The target is a MoaD/ThiS family protein from Gammaproteobacteria.

Target sequence: MNDLSAASETREVGINLFGGFRQFRKESTLSVNMESTFTVADLRRKVAGVFADDQEALSLLKASAFATDTRVLDETETVPTDVALALLPPVCGG

Starting antibody Fv, numbered sequentially along each chain: VH: EVQLVESGGGLVQPGGSLRLSCAASGFTSIMSEAHWVRQAPGKGLEWVAATIVPTGKTTYADSVKGRFTISADTSKNTAYLQMNSLRAEDTAVYYCARIPFGKGAGFDYWGQGTLVTVSS VL: DIQMTQSPSSLSASVGDRVTITCRASQSIRGSVAWYQQKPGKAPKLLIYSDDNLQSGVPSRFSGSRSGTDFTLTISSLQPEDFATYYCQQEYWSSTFGQGTKVEIK

A model of the two together, with the target as the first chain:
Amino acid sequence: MNDLSAASETREVGINLFGGFRQFRKESTLSVNMESTFTVADLRRKVAGVFADDQEALSLLKASAFATDTRVLDETETVPTDVALALLPPVCGG
Amino acid sequence: EVQLVESGGGLVQPGGSLRLSCAASGFTSIMSEAHWVRQAPGKGLEWVAATIVPTGKTTYADSVKGRFTISADTSKNTAYLQMNSLRAEDTAVYYCARIPFGKGAGFDYWGQGTLVTVSS
Amino acid sequence: DIQMTQSPSSLSASVGDRVTITCRASQSIRGSVAWYQQKPGKAPKLLIYSDDNLQSGVPSRFSGSRSGTDFTLTISSLQPEDFATYYCQQEYWSSTFGQGTKVEIK
């Protein structure tokens, strides 16, 4: 059974773009609408939709991490609702 | 209020080394980009290096690659520029600039600058 | 690498004049440009970010625009405190500044 009740309560999620991600957009922040509860994996898929026509951005996104102001988030974890978010390009391999 | 304070400039012989520091205070987040920008006497601004705090991803201007290393210590909220194999053309005022978490683009925070003179 | 070519290199103007400074990118960019003012002995000051957004505390006589590879800073009515050097900067990971434009009193 698909439960669509969570989709009726959505919120706007702001993501600060770091480093090389600023080359793809005029604005240094990205806003997406998400369900009130979502994982990092869900967020990555939504952001991938924003960059759907940009293979360079999609490749960088695959290698990048989502973070709060204090820590990097795991792919399967539920994103905290009370913190600002960042999209960080990869640490190693440049 | 955000403040950036550079230190470590001075007079050094060609081939010598210096380490610059940029201490930051007043940021609400440890996430930011730290940049070094230099200005030779009577000349324009030249971007030198950047790092993403705290992840450590770095990039450099071609003129300094292999000689300069940017780094950061998140526990001290301080960025560094290690300058090796210094040349006369590296003589400049070195500015620290930051792009803080949650701010727009552009360098809205700059330090006062620290002078590096490379001379025999 | 993308180069930012700024013009003119200098200009003389009077209080009240409309002043326009252009920065041209060497190729098309998807990112944006910032503009800075610098007075002698001081750090640069951000005026405009993301092509056309006025930084907080900057007078509304300053504006930015973009057309293709050309980015423009305009001062609609020059004031005595506006005599300074102006720089454009590509807002990108490997940032590049224009060469600067000195605005002098006529």
């Amino acid at each position: 059974m698909n439960d669509l009740s969570a989709a009726s309560e959505t919120r706007e999620v702001g993501i600060n773009l770091f480093g090389g991600f600023r080359q793809f957009r005029k604005e240094s922040t990205l806003s997406v609408n998400m369900e009130s509860t979502f994982t990092v994996a869900d967020l990555r898929r939504k952001v991938a939709g924003v960059f759907a026509d940009d293979q360079e951005a999609l490749s960088l996104l695959k290698a990048s991490a989502f973070a709060t102001d204090t820590r990097v988030l795991d792919e399967t974890e539920t994103v905290p609702t009370d913190v600002a978010l960042a999209l960080l390009p990869p640490v190693c391999g440049g | 209020e955000v403040q950036l304070v550079e230190s470590g400039g001075g007079l050094v012989q060609p081939g010598g080394s210096l380490r610059l520091s940029c201490a930051a205070s007043g940021f609400t987040s440890i996430m930011s980009e730290a940049h070094w920008v230099r200005q030779a006497p009577g000349k324009g601004l030249e971007w030198v290096a950047a790092t993403i705090v705290p992840t450590g991803k770095t990039t450099y201007a071609d003129s300094v690659k292999g000689r300069f290393t940017i780094s950061a210590d998140t526990s001290k909220n301080t960025a560094y520029l290690q300058m090796n194999s210094l040349r006369a053309e590296d003589t400049a005022v070195y500015y620290c600039a930051r792009i803080p978490f949650g701010k727009g683009a552009g360098f809205d925070y700059w330090g006062q600058g620290t002078l590096v003179t490379v001379s025999s | 690498d993308i180069q930012m070519t700024q013009s003119p290199s200098s200009l003389s103007a009077s209080v009240g004049d409309r002043v326009t400074i252009t920065c041209r990118a060497s190729q098309s960019i998807r990112g944006s440009v910032a503009w800075y003012q610098q007075k002698p002995g001081k750090a640069p000051k951000l005026l405009i970010y993301s092509d056309d957004n006025l930084q907080s505390g900057v007078p509304s006589r300053f504006s930015g625009s973009r057309s293709g590879t050309d980015f423009t800073l305009t001062i609609s009515s020059l004031q005595p405190e506006d005599f300074a050097t102006y720089y454009c900067q590509q807002e990108y990971w490997s940032s590049t500044f224009g060469q600067g434009t000195k605005v002098e009193i006529k």

All structures and binding effects described here are computed predictions rather than laboratory measurements.

## VL Ser32→Thr and Tyr92→Phe

Is the binder improved by VL Ser32→Thr with VL Tyr92→Phe? Ser32 rests against target Lys26 and hydrogen-bonds to its backbone, while Tyr92 touches and hydrogen-bonds to target Gln23.

It appears not; predicted binding worsens. The mutant cannot be placed reliably on the target. The added methyl group may crowd VL position 32, but neither change is tested alone.

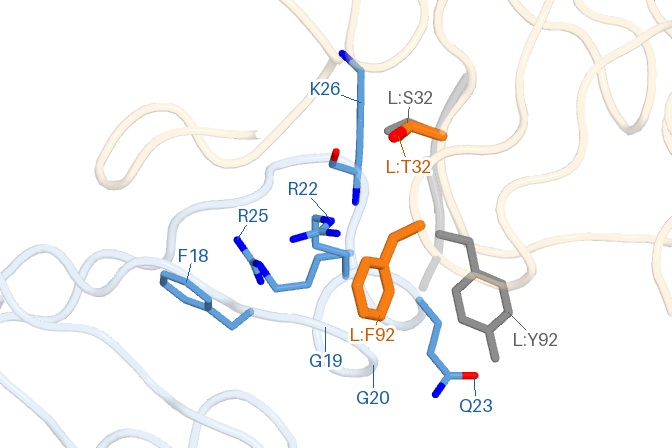
VL Ser32→Thr and Tyr92→Phe overlaid on the parent's pose near target Gln23 and Lys26, with old side chains gray, new ones orange and target residues blue. Each close-up shows one of several predicted models, with close polar atoms joined by dashes; only those that persist from model to model count as bonds in the text.

## VH Glu33→Asn and Ile99→Glu

VH Glu33→Asn with VH Ile99→Glu: good idea or bad idea for binding? Glu33 forms a salt bridge with target Arg22, touches target Phe18 and hydrogen-bonds to the target backbone at Gly19. Ile99 only grazes that arginine.

Bad idea; predicted binding drops sharply, and no dependable complex emerges. Losing the salt bridge is a plausible cause, for which the new glutamate apparently cannot compensate.

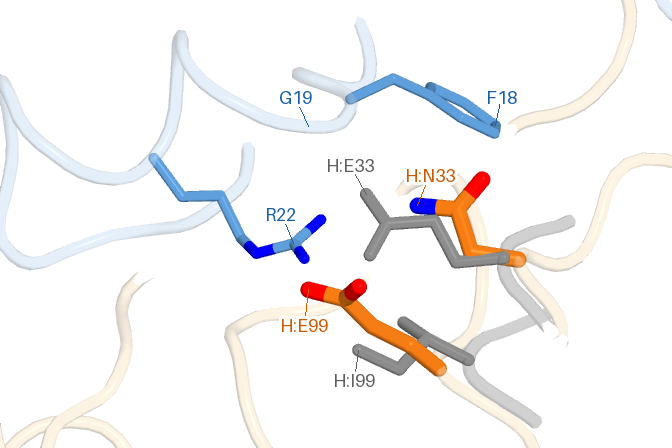
VH Glu33→Asn and Ile99→Glu overlaid on the parent's pose, with target Phe18, Gly19 and Arg22.

## VL Tyr92→Gly

Suppose you might order VL Tyr92→Gly, which removes the ring and hydroxyl that meet target Gln23. Does it bind better or worse than the parent sequence?

Neither; it is predicted to be about the same, and is not kept. The glycine backbone hydrogen-bonds to target Arg22, perhaps offsetting the lost contacts.

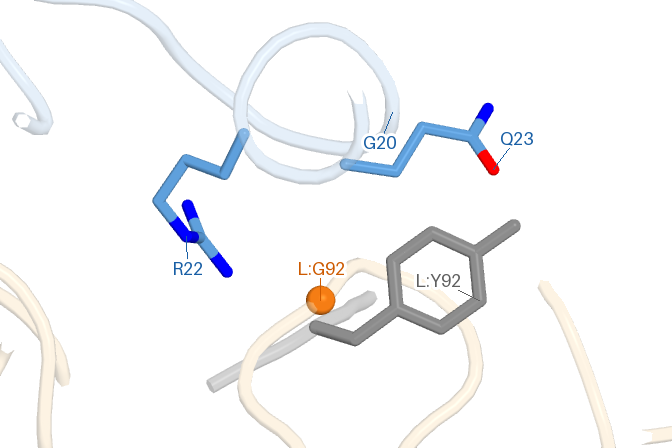
VL Tyr92→Gly with target Gly20, Arg22 and Gln23.

## VH Lys57→Asp and VL Arg30→Lys

Is the mutant with VH Lys57→Asp and VL Arg30→Lys a poorer binder than the parent sequence? Lys57 touches target Gly94. Arg30 lies against target Phe24 and forms a salt bridge with target Asp54.

No, it is predicted to be a better binder, and it becomes the parent sequence. VH Asp57 meets target Pro90 and Val91 and hydrogen-bonds to the backbone of target Cys92. VL Lys30 keeps the arginine's contacts and adds a backbone-to-backbone hydrogen bond with target Lys26. Either new bond could contribute to the gain.

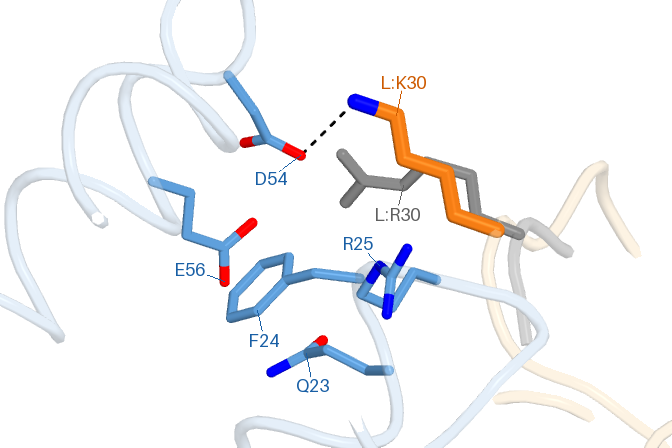
VL Arg30→Lys with target residues including Phe24 and Asp54.

## VH Phe101→Leu

Would VH Phe101→Leu bind less well than the parent sequence? The ring sits against target Phe18, Thr68, Asp69, Ala84, Leu85 and Ala86.

Yes, less well, according to the prediction. Leucine reaches target Asn16, Phe18, Asp69 and Ala86 but misses the rest. Backbone hydrogen bonds from VH Gly104 to target Ser28 and from VL Ser50 to target Lys26 also disappear. A broad, flat ring probably covers this largely nonpolar patch better.

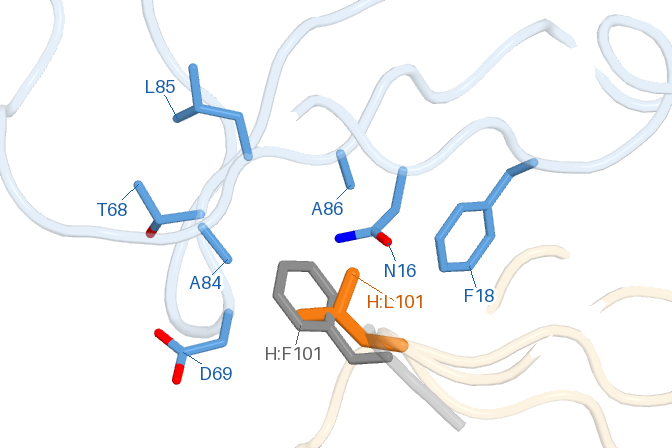
VH Phe101→Leu with target Asn16, Phe18, Thr68, Asp69 and Ala84 to Ala86.

## VH Pro100→Val and VL Gly31→Ser

Is the binder improved by VH Pro100→Val with VL Gly31→Ser? Pro100 has no lasting target contact, while Gly31 shares a backbone-to-backbone hydrogen bond with target Gln23.

It appears not; modelled binding worsens. VH Val100 makes no consistent contact, and VL Ser31 merely brushes target Arg22, Gln23 and Arg25. VH Ile30 leaves target Thr70, VL Trp93 leaves target Gly20, and VL Ser50 loses its bond to target Lys26. Proline and glycine both have unusual backbone preferences, so either change might reshape a loop.

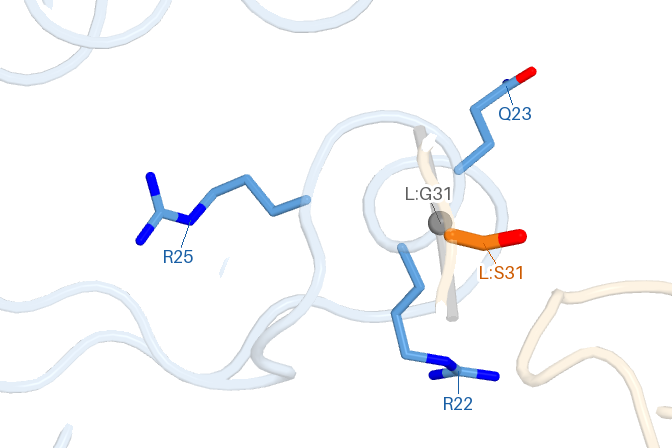
VL Gly31→Ser with target Arg22, Gln23 and Arg25.

## VL Asp52→Phe

VL Asp52→Phe: good idea or bad idea? The aspartate forms a salt bridge with target Lys26, but also sits near the like charge of target Glu27.

Bad idea; computed binding falls steeply. No trustworthy arrangement of the complex is found. Pairing with the lysine likely matters more than relieving repulsion from the glutamate, and a bulky hydrophobic ring may suit this charged surface poorly.

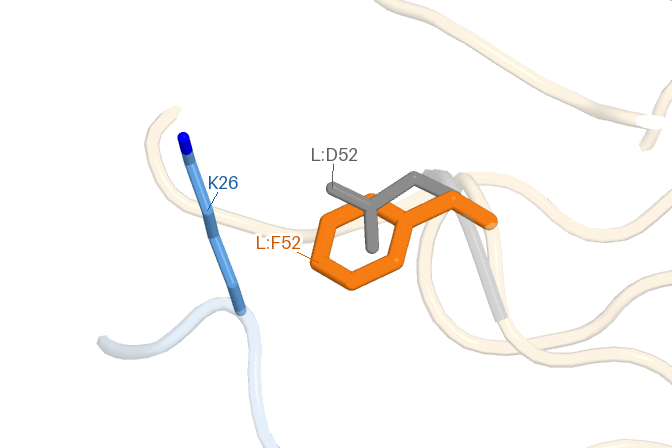
VL Asp52→Phe with target Lys26.

## VH Phe101→Asp

You are weighing an order for VH Phe101→Asp, which replaces the ring spanning target Phe18 and Ala84 to Ala86. Does it bind better or worse than the parent sequence?

Worse; predicted binding drops. Aspartate only skims target Asn16 and Phe18. It is probably too short and too polar to cover the patch.

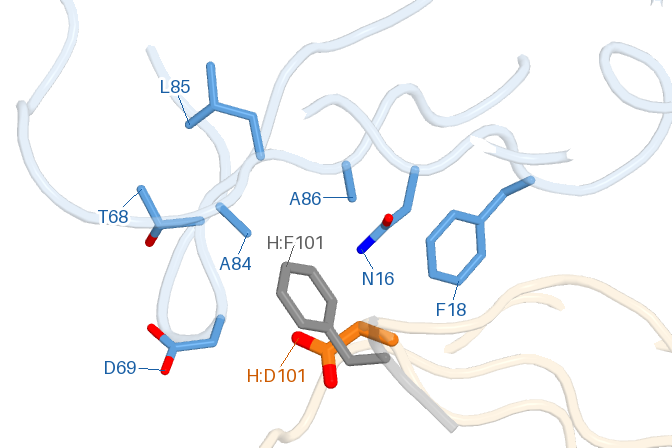
VH Phe101→Asp with target Asn16, Phe18, Thr68, Asp69 and Ala84 to Ala86.

## VL Asp52→Glu

Is VL Asp52→Glu a poorer binder than the parent sequence? This change lengthens the side chain that pairs with target Lys26 while keeping its charge.

Yes, it is predicted to be poorer. The salt bridge survives and the close approach to target Glu27 ends, but VL Ser50 loses its backbone hydrogen bond to target Lys26. The extra length may shift the loop, suggesting that reach matters along with charge.

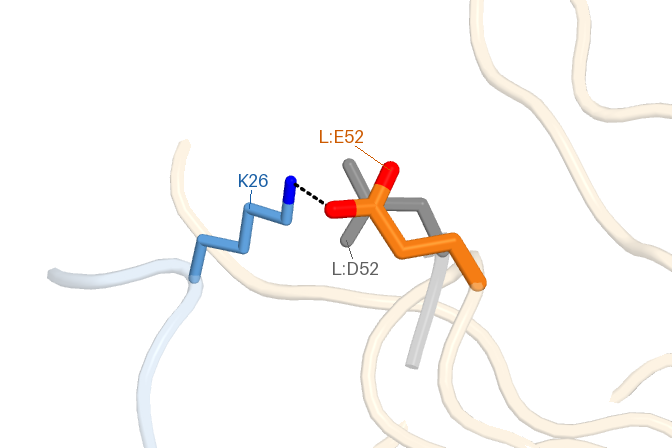
VL Asp52→Glu with target Lys26.

## VH Thr59→Phe

Would VH Thr59→Phe bind less well than the parent sequence? The threonine makes no persistent contact with the target.

Yes, weaker binding is expected. The phenylalanine finds no stable partner either, and VH Gly104 loses its backbone hydrogen bond to target Ser28. The local contacts do not explain the result.

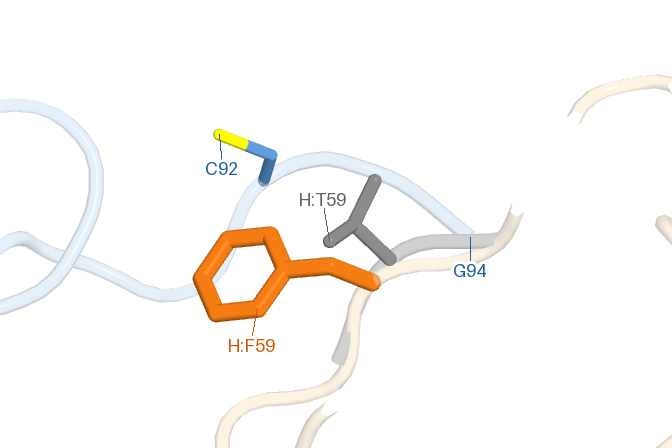
VH Thr59→Phe with target Cys92 and Gly94.

## VH His35→Gln

Is the binder improved by VH His35→Gln? The histidine lies just within reach of target Arg22.

It appears not; predicted binding worsens. Glutamine has no regular target contact, although new backbone hydrogen bonds link VH Phe101 to target Asn16 and VL Glu91 to target Arg22. These contacts leave the decline unexplained.

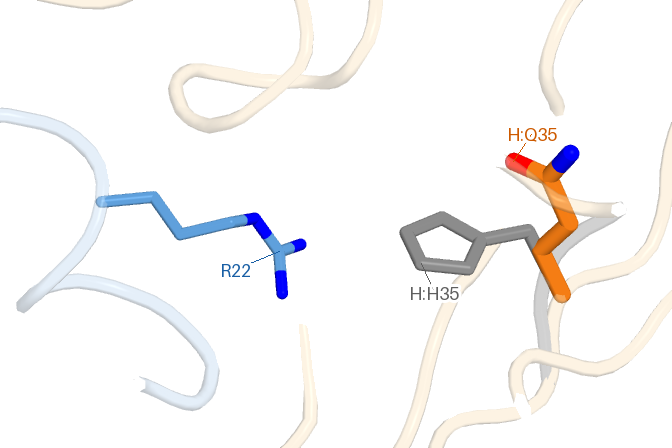
VH His35→Gln with target Arg22.

## VH Ala105→Gly

VH Ala105→Gly: good idea or bad idea for binding? The alanine hydrogen-bonds through its backbone to target Ser28.

Neither, really. Predicted binding holds steady, and the parent sequence stays. Glycine keeps the bond, though VH Gly104 loses its own to target Ser28 and VH Ile30 parts from target Thr70. The methyl group seems dispensable, as fits a contact made by the backbone.

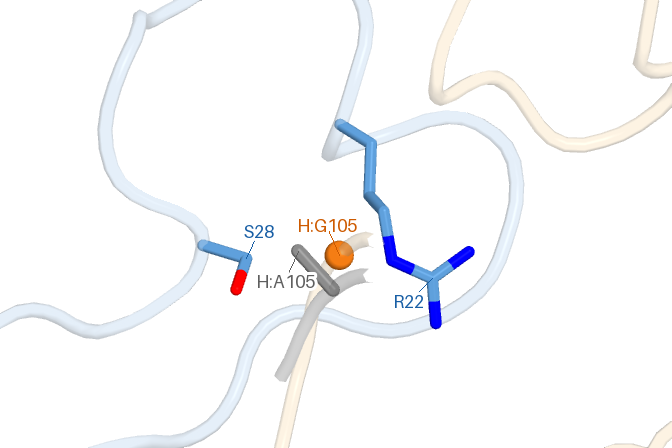
VH Ala105→Gly with target Arg22 and Ser28.

## VH Ile52→Phe and Phe101→Val

If you order VH Ile52→Phe with VH Phe101→Val, should you expect better or worse binding than from the parent sequence? Ile52 touches target Phe18 and Pro89, and Phe101 covers the patch around that same Phe18.

Much worse; predicted binding plunges, with no reliable placement on the target. Enlarging one side chain while shrinking the other may spoil the fit around target Phe18, though their separate effects are unknown.

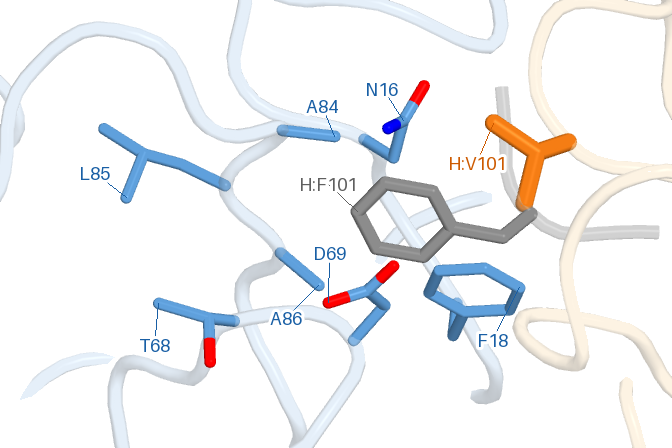
VH Phe101→Val with target Asn16, Phe18, Thr68, Asp69 and Ala84 to Ala86.

## VH Phe101→Tyr and Gly104→Asp

Is the mutant with VH Phe101→Tyr and VH Gly104→Asp a poorer binder than the parent sequence? Phe101 spans the target's Phe18 patch, and the Gly104 backbone hydrogen-bonds to target Ser28.

Yes, far poorer in the prediction. VH Tyr101 keeps part of the packing and hydrogen-bonds to the target backbone at Ala84 and Leu85. VH Asp104 touches target Ser28 and bonds to its backbone, and VH Ile99 settles against target Arg22. However, VH Ile30 loses target Thr70, and VL Ser50 loses its bond to target Lys26. The new bonds may not repay the cost of burying polar groups or replacing a flexible glycine.

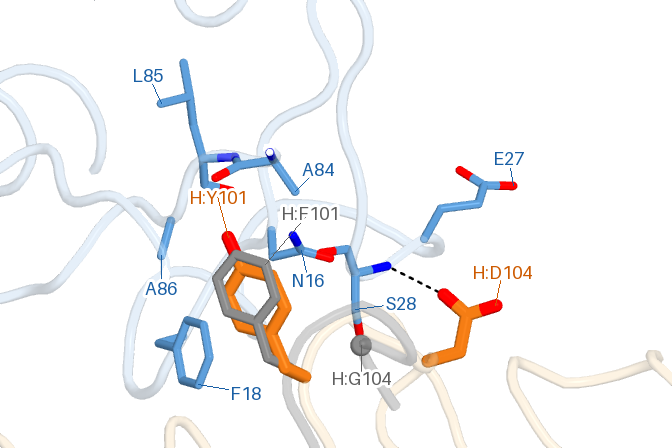
VH Phe101→Tyr and Gly104→Asp with target residues including Phe18, Ser28, Ala84 and Leu85.

## VL Ser32→Gly

Would VL Ser32→Gly bind less well than the parent sequence? It removes the side chain that touches target Lys26 and hydrogen-bonds to its backbone.

No, it is predicted to bind far better, and it becomes the parent sequence. Glycine only grazes target Arg25 and Lys26. VL Ser50 gains a hydrogen bond to that lysine's backbone, and the VL Glu91 backbone gains one to target Arg22, while VL Gly31 and Tyr92 lose theirs to target Gln23. Removing the side chain may let the surrounding loops settle more comfortably, consistent with the earlier setback involving the bulkier threonine.

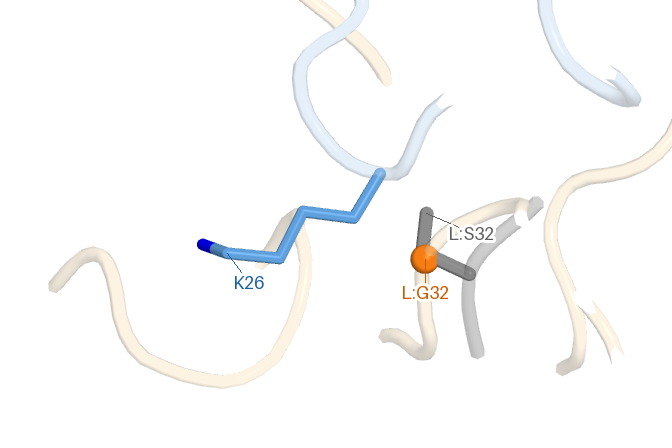
VL Ser32→Gly with target Lys26.

## VL Gly31→Ser

Is the new parent sequence improved by VL Gly31→Ser alone? Gly31 now lightly touches target Arg22, Gln23, Arg25 and Lys26.

It appears not; predicted binding worsens greatly. Serine brushes the same residues. VH Gly102 gains a backbone bond to target Asn16, VL Tyr92 meets target Gly20, and VL Asp52 is no longer near target Glu27. Yet the backbone bonds from VH Gly104 to target Ser28 and VL Ser50 to target Lys26 vanish. These scattered shifts suggest that glycine permits a loop shape that serine disfavors.

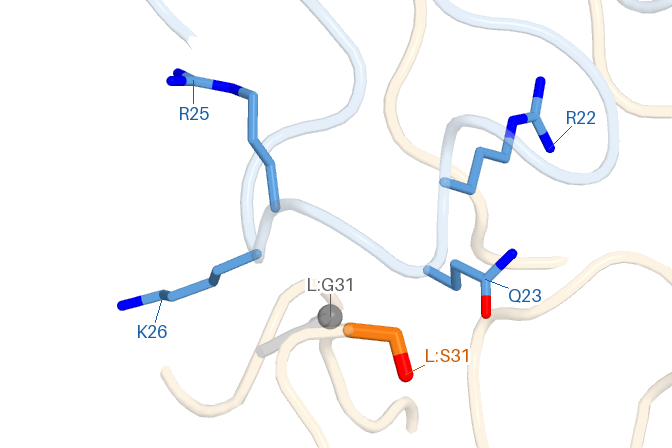
VL Gly31→Ser with target Arg22, Gln23, Arg25 and Lys26.

## What the target wants

The best design carries VH Lys57→Asp, VL Arg30→Lys and VL Ser32→Gly. It is predicted to bind far better than the starting antibody, with a confidently modelled interface.

Final sequence: VH: EVQLVESGGGLVQPGGSLRLSCAASGFTSIMSEAHWVRQAPGKGLEWVAATIVPTGDTTYADSVKGRFTISADTSKNTAYLQMNSLRAEDTAVYYCARIPFGKGAGFDYWGQGTLVTVSS VL: DIQMTQSPSSLSASVGDRVTITCRASQSIKGGVAWYQQKPGKAPKLLIYSDDNLQSGVPSRFSGSRSGTDFTLTISSLQPEDFATYYCQQEYWSSTFGQGTKVEIK

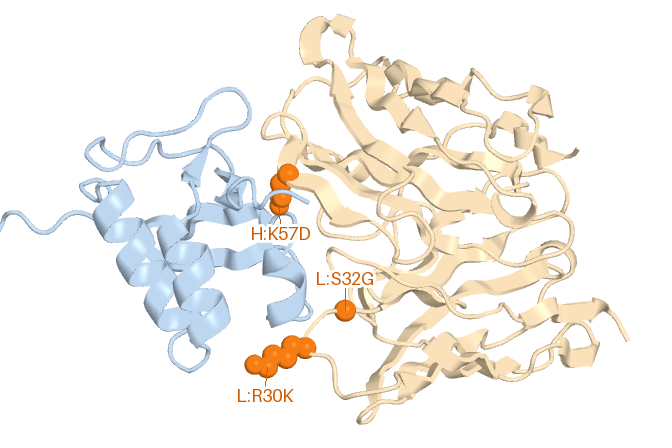
The whole final complex, with the target pale blue, the binder pale orange and side chains that differ from the start as orange spheres.

The predictions favor hydrophobic cover around target Phe18. Phenylalanine at VH 101 outperforms leucine and aspartate, and VH Ile52 is worth retaining, though it is changed only as part of a pair.

They also favor well-placed opposite charges: VH Glu33 for target Arg22, the short VL Asp52 for target Lys26, and VL Lys30 for target Asp54. That lysine shares its credit with VH Asp57, which engages the target's C-terminal tail.

Beside the target's Arg22 to Lys26 stretch, glycine is preferred at both VL 31 and VL 32, while VL 92 and VH 105 tolerate it. The predictions argue against adding bulk at VL 31, VL 32, VL 52 or VH 59, or swapping VH His35 for glutamine. They also caution against judging a change by its new hydrogen bonds alone, since several mutants gain some and still fare worse.